# Meeting a Greasy Strip Fringed with Charge

How does a small protein hold on to a surface that is greasy in the middle and charged around it? That is the problem here. The target is a DUF4440 domain-containing protein from Bacillaceae, possibly one domain of a longer chain. The site offers Met1, Ile4, Ala5, Val12 and Leu13 as oily ground. Around them sit positive Lys2 and Lys16, negative Glu8, Glu15 and Glu106, and the rings of His9 and Tyr11. A binder must cover the oil without leaving charges badly matched.

Target sequence: MKEIALKEHLYVLEEKLLQSDVRKSVIELEELLAHDFVEFGSSGGVFNKEITIGRLPNEETVGEMTITDFEIKLLAPHIVLTTFRLLKHKSMEYSLRSSIWKLTGEQWQMIFHQGTLSSN

The binder is a 69-residue helical miniprotein, which meets this site mainly through its first and fourth helices.

Starting binder: MSEETKEDIKFFLRVHLGMSEEEVEEAMEELKDSKKAEKLLDKLEKKAKKEKNRAGEVAVRVIRLLLSQ

Structures and outcomes alike are computed by a prediction model, not measured, and real binding may differ.

## Asp8→Tyr + His16→Asp

What if two helix 1 positions change together? Binder Asp8 touches target Met1 and Ala5, and its side chain hydrogen-bonds to the backbone of Lys2. Binder His16 hydrogen-bonds to target His9 and rests on Val12. The pair scores far below the starting design, which stays the best design so far. The model finds no trustworthy placement for either new residue. Losing the acid near Lys2 may contribute, but this round cannot divide the blame.

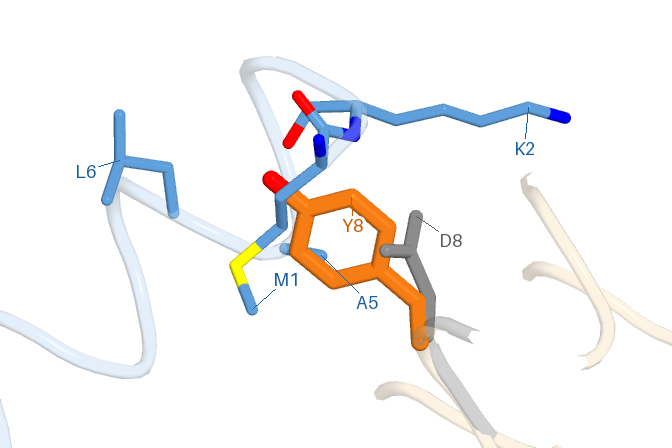
Asp8→Tyr laid onto the earlier design's pose, old side chain gray and new one orange, with target Met1, Lys2, Ala5 and Leu6 in blue. Here and below, any dashes link polar atoms that lie close in one sampled model; the text follows the consensus of the predictions, so the two can differ.

## Glu4→Phe

Could an aromatic ring serve beside a lysine? Binder Glu4, in helix 1, lies against target Lys2 and hydrogen-bonds through its side chain to that residue's backbone. With Phe, computed binding goes down steeply, and the mutation is dropped. No reliable position emerges for the ring. Phe has neither the charge nor the hydrogen-bonding ability of Glu, which probably matters next to Lys2.

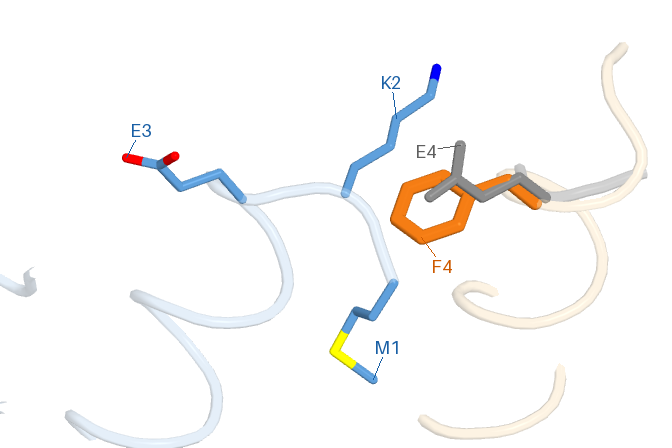
Glu4→Phe laid onto the earlier design's pose, with target Met1, Lys2 and Glu3.

## Phe11→Met

Does an oily position need a ring, or just oil? Binder Phe11, in helix 1, sits against target Met1 and His9. Met is also greasy, but flexible and not aromatic. It is expected to reduce affinity severely, so Phe11 stays. Yet Met11 still reaches Met1 and His9, and nearby Glu4 even gains contacts with Met1. The contacts don't explain the fall; the missing aromatic ring may.

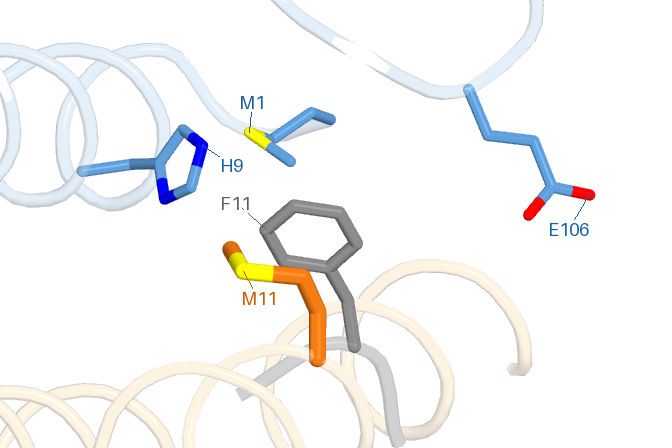
Phe11→Met, with target Met1, His9 and Glu106.

## Val15→Arg

What does a long, positive side chain do where a compact, oily one stood? Binder Val15, further along helix 1, only grazes target His9. Arg15 scores far below the best design so far, which remains unchanged. The new side chain makes just a slight contact with Glu106, despite their opposite charges. A bulky charge is perhaps a poor substitute for a small greasy group here.

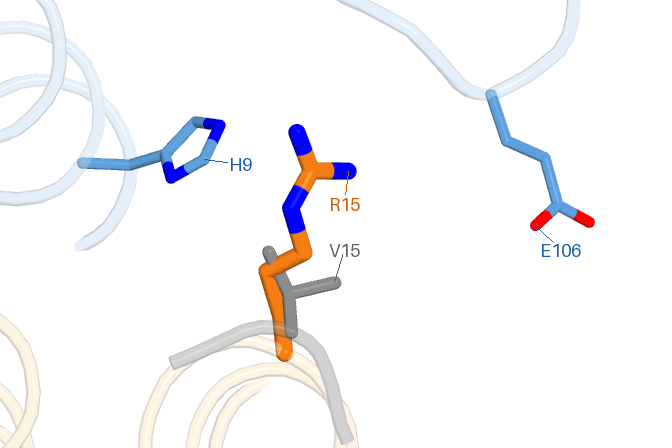
Val15→Arg, with target His9 and Glu106.

## Phe11→Tyr

Suppose the ring at position 11 is kept and a hydroxyl added. Is that close enough to the Phe that touches target Met1 and His9? The prediction says no: computed binding falls a long way, and Phe11 is retained. Tyr11 has no dependable placement. Since the ring survives in this mutation, aromaticity alone seems insufficient; the added polarity may be unwelcome.

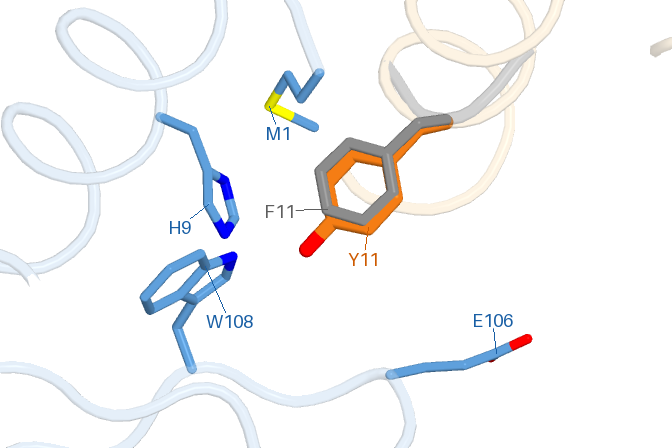
Phe11→Tyr laid onto the earlier design's pose, with target Met1, His9, Glu106 and Trp108.

## Ser2→Asp + Gln69→Glu

Now consider both ends of the binder, where two loop residues lie near target Lys2. Ser2 makes only light contact with it, while Gln69 hydrogen-bonds to it. What do two acids do instead? The double mutant scores above the best design so far and takes its place. Glu69 forms a salt bridge with Lys2, while Asp2 still touches it only lightly. Added negative charge near a lysine is a likely reason, though the two mutations are never separated.

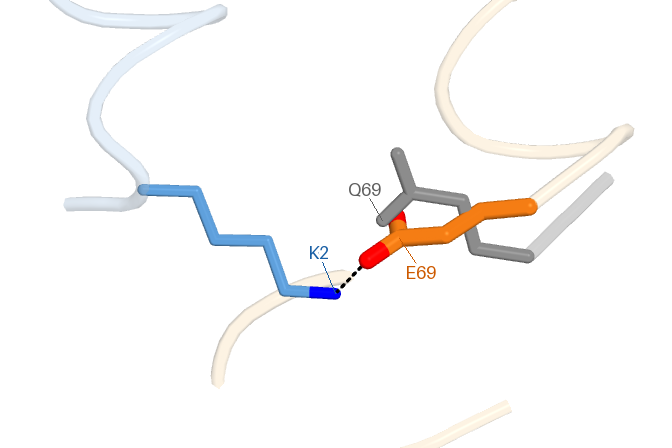
Gln69→Glu, with target Lys2.

## Lys35→Gly

Can a residue away from the interface matter? Binder Lys35, in helix 3, has no steady contact with the target. Changing it to Gly leaves the prediction about level, so the mutation is not adopted. Gly35 makes no steady contact either. Glycine often loosens helices, but no clear cost appears here.

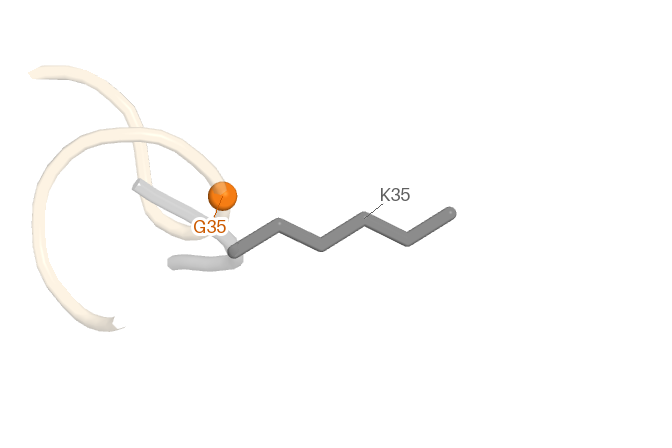
Lys35→Gly, with no target residue close enough to be drawn.

## Asp8→Ile

If position 8 lies near target Met1 and Ala5, would a greasy side chain suit it? Asp8 touches both, and its side chain also hydrogen-bonds to the backbone of Lys2. Ile8 is expected to reduce affinity drastically, and Asp8 is kept. The model cannot place Ile8 with confidence. Ile cannot make that hydrogen bond and carries no charge to suit Lys2, a plausible reason for the loss.

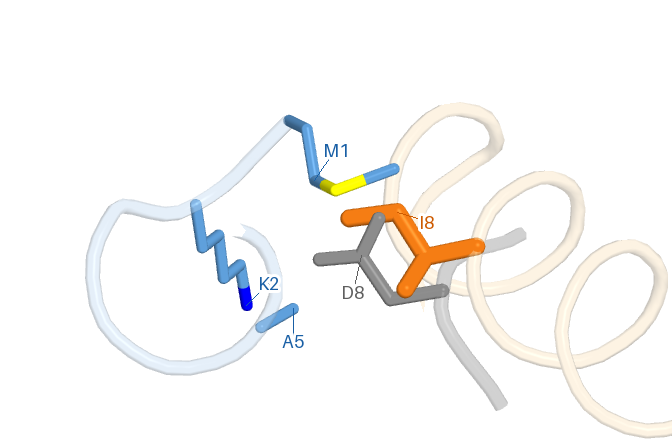
Asp8→Ile, with target Met1, Lys2 and Ala5.

## Arg54→Gln

Turn to helix 4. Binder Arg54 forms a salt bridge with target Glu15 and a hydrogen bond with Tyr11. Is a polar but neutral side chain enough? Gln54 scores below the best design so far, plainly rather than disastrously, and is set aside. It still lies against Glu15, but without a positive charge it can no longer form a salt bridge, which probably accounts for the drop.

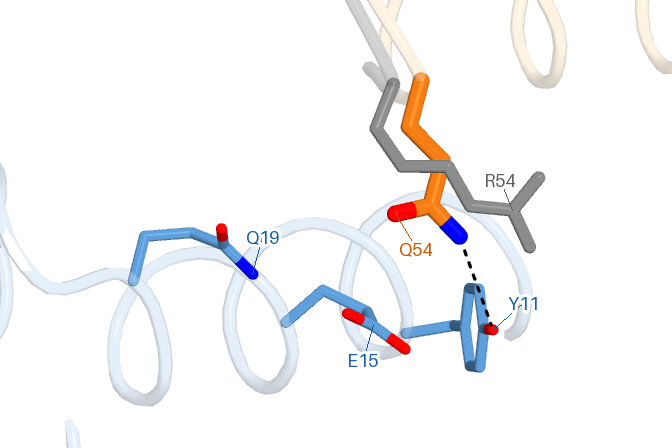
Arg54→Gln, with target Tyr11, Glu15 and Gln19.

## His16→Gly

What happens if a side chain is simply removed? Binder His16 hydrogen-bonds to target His9 and touches Val12. Gly16 gives up nearly all of that, yet computed binding goes up, and the mutation is carried forward. Phe11 now reaches Val12 and Leu13, and Phe12 also meets Val12. There are costs: Asp8 loses Ala5, Phe11 loses Met1, and Arg54 loses its hydrogen bond to Tyr11. The smaller residue may make room for the rings to settle on oilier ground.

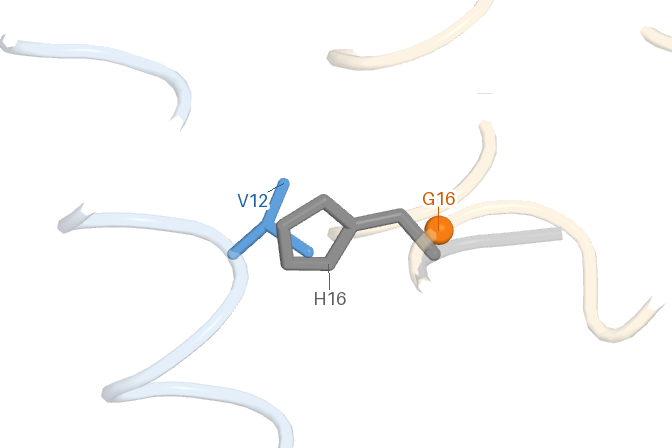
His16→Gly, with the old binder laid onto the new pose, and target Val12.

## Lys10→Glu

Can reversing a charge matter where nothing is touched? Binder Lys10, in helix 1, has no steady contact with the target. Glu10 is expected to enhance affinity, and joins the best design so far. It makes no steady contact either, so the contacts don't explain the gain.

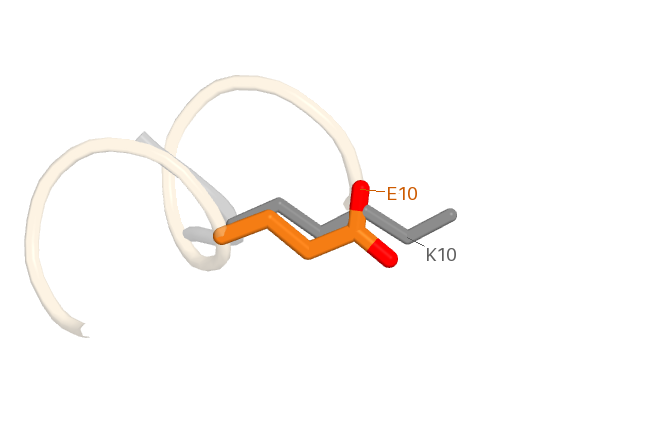
Lys10→Glu, with no target residue close enough to be drawn.

## Val15→Ala

How much can trimming one small side chain cost? Binder Val15 now rests on target Val12 and Lys16. Ala keeps the oily character but has less of it. The result sits far below the best design so far, and Val15 stays. Ala15 has no reliable placement. The likely loss is greasy surface beside Val12.

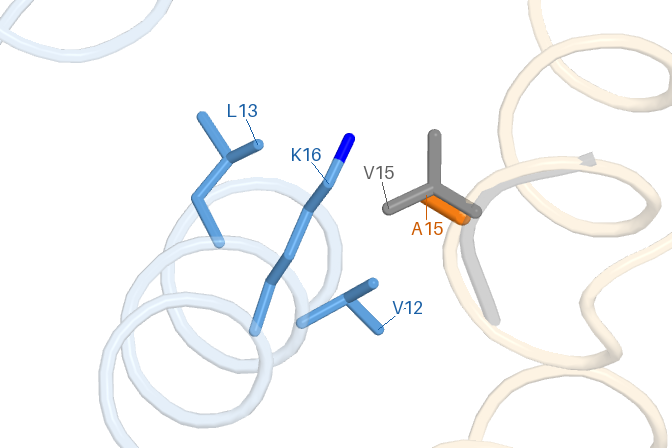
Val15→Ala laid onto the earlier design's pose, with target Val12, Leu13 and Lys16.

## Asp8→Tyr

Does Tyr8 fare differently on its own, in the current background? Asp8 now touches target Met1 and hydrogen-bonds through its side chain to the backbone of Lys2. Computed binding again goes down sharply, so Asp8 remains. As before, Tyr8 cannot be placed with confidence. Tyr is bulkier and lacks the acid's charge, either of which could hurt beside Lys2.

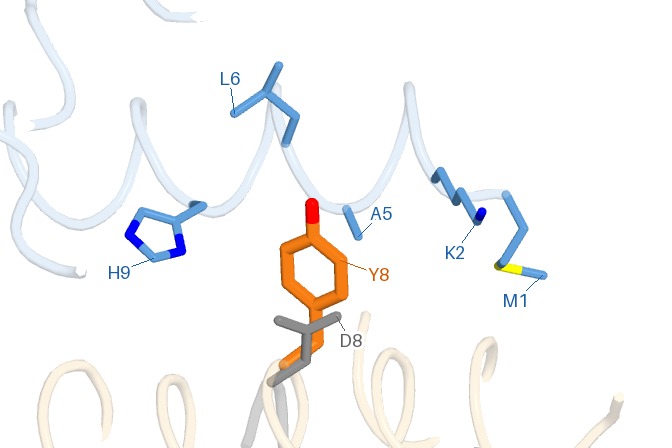
Asp8→Tyr, with target Met1, Lys2, Ala5, Leu6 and His9.

## Glu4→Lys

What if the charge at position 4 is reversed rather than erased? Binder Glu4 touches target Met1 and Lys2, and its side chain hydrogen-bonds to the backbone of both. Lys4 is expected to weaken affinity greatly, and is rejected. It holds no steady contact. Binder Asp2 loses a salt bridge with Lys2, and Asp8 loses its contacts with Met1 and Lys2. Repulsion between two positive charges is the probable cause.

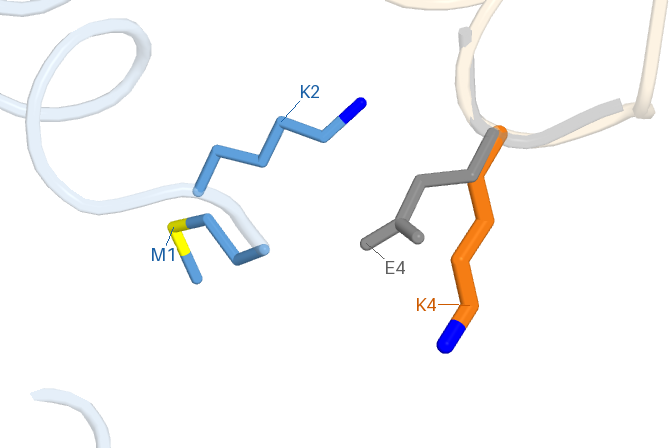
Glu4→Lys, with target Met1 and Lys2.

## Val15→Ala + Lys35→Gly

Does pairing Ala15 with a change far from the target alter its fortunes? Val15 touches target Val12 and Lys16; Lys35 has no steady contact. The pair lands far below the best design so far, which is unchanged. Neither new residue is placed reliably. Val15→Ala alone fell just as heavily, and Lys35→Gly alone made little difference in an earlier background, so the lost oily surface at 15 is the likelier culprit.

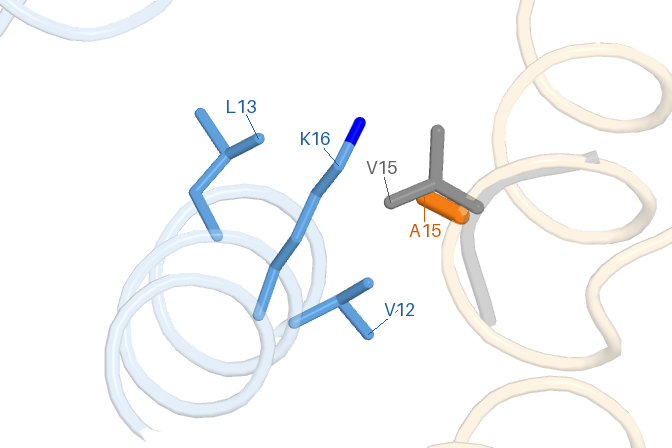
Val15→Ala laid onto the earlier design's pose, with target Val12, Leu13 and Lys16.

## Thr5→Asn

Binder Thr5, in helix 1, only brushes target Lys2. Is another polar residue an easy exchange? Far from it: Asn5 sends the score well below the best design so far, and Thr5 is kept. Asn5 has no steady contact, and its neighbors suffer. Asp2 loses its salt bridge with Lys2, Asp8 its hydrogen bond there, and Phe12 its contact with Ala5. The larger Asn may disturb this crowded stretch.

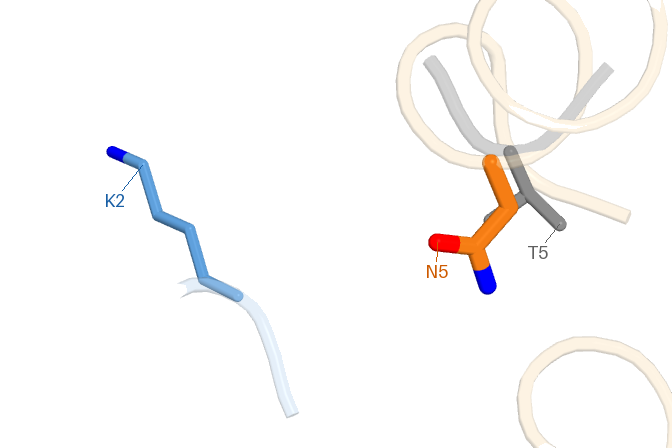
Thr5→Asn, with target Lys2.

## Thr5→Ile

And a greasy side chain in the same place, where Thr5 lightly touches target Lys2? Ile5 is expected to reduce affinity, though less severely than Asn5, and it is not kept. Ile5 actually lies more firmly against Lys2, so the contacts don't explain the decline. Like Asn, it is bulkier than Thr, which may be part of the trouble.

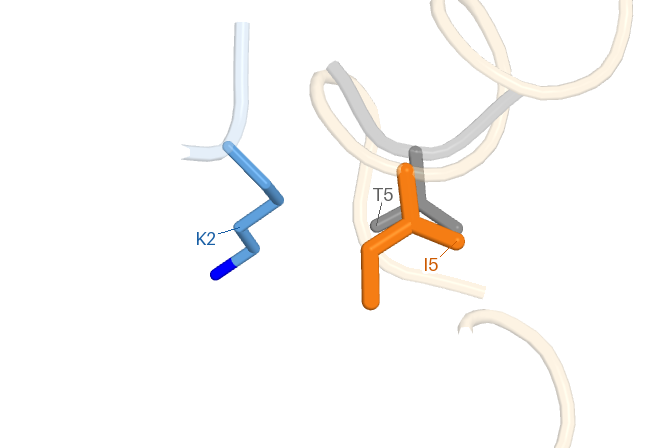
Thr5→Ile, with target Lys2.

## Val15→Ala + Leu65→Lys

Can a change in helix 4 alter the effect of Ala15? Val15 touches target Val12 and Lys16, and Leu65 rests on Ile4. Together the mutations score about level with the best design so far, so neither is adopted. Ala15 keeps only faint contact with Val12 and Lys16, while Lys65 still lies along Ile4. Binder Glu7 is no longer close to like-charged Glu106, which may offset some loss, but the contacts don't settle it.

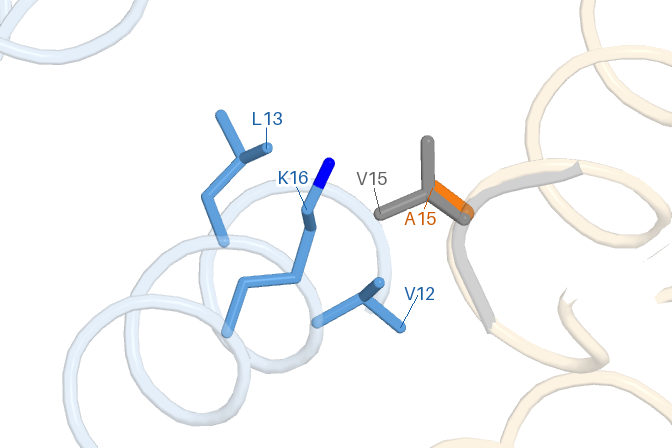
Val15→Ala, with target Val12, Leu13 and Lys16.

## Phe11→Gln + Leu66→Val

What if one oily residue turns polar and another shrinks? Binder Phe11 now touches target His9, Val12 and Leu13; Leu66, in helix 4, covers Lys2 and Ile4. The pair drops far below the best design so far and is discarded. Neither new side chain has a trustworthy placement. Less greasy surface is a likely reason, but the shares of the two mutations remain unknown.

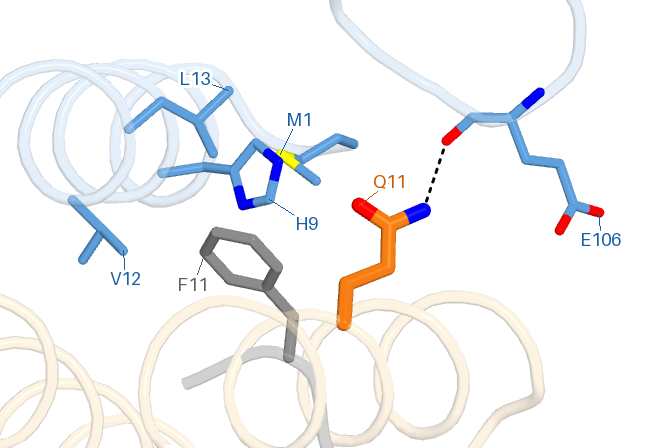
Phe11→Gln, with target Met1, His9, Val12, Leu13 and Glu106.

## The design that stands

The overall best carries Ser2→Asp, Lys10→Glu, His16→Gly and Gln69→Glu, and scores far above the start. In its predicted interface, Asp2 holds the salt bridge with target Lys2, while Glu69 now rests against Ile4.

Final binder: MDEETKEDIEFFLRVGLGMSEEEVEEAMEELKDSKKAEKLLDKLEKKAKKEKNRAGEVAVRVIRLLLSE

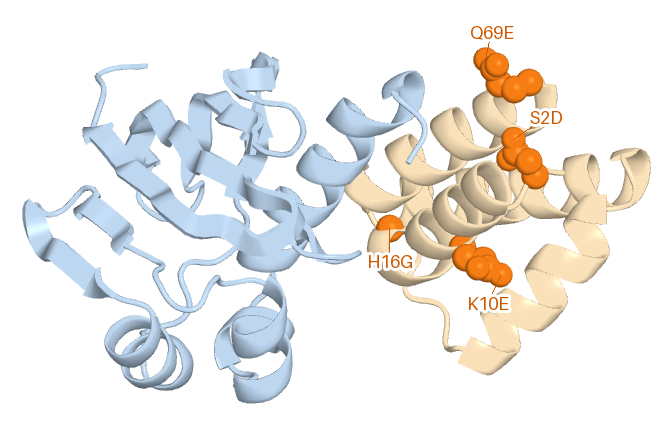
The whole final complex, target pale blue and binder pale orange, with side chains that differ from the start as orange spheres.

## What this target wants from a binder

The predictions favor acids around target Lys2. Glu4 and Asp8 look hardest to replace: neither oily nor positive side chains serve at 4, and neither Tyr nor Ile serves at 8. Asp2 and Glu69 help as a pair, with their separate shares unknown. Between them, Thr5 is best left small.

For the oily ground, the predictions favor an unadorned Phe at 11. Met and Tyr both fail there, and Gln fails alongside a second change. Val suits 15 better than Arg or Ala, although Ala15 holds level when Lys65 accompanies it. Phe12, Val58, Val62, Leu65 and Leu66 add greasy cover, but no round tests the first three, and 65 and 66 change only in pairs.

Gly at 16 is favored over His, perhaps because it frees space for the rings. Arg at 54 is favored over Gln, consistent with a positive charge facing Glu15. Glu at 10 helps for reasons the contacts don't show, while 35 seems tolerant in the one background where it changes alone. Above all, avoid positive charge at position 4 beside Lys2, and bulk or polarity that displaces the oily core.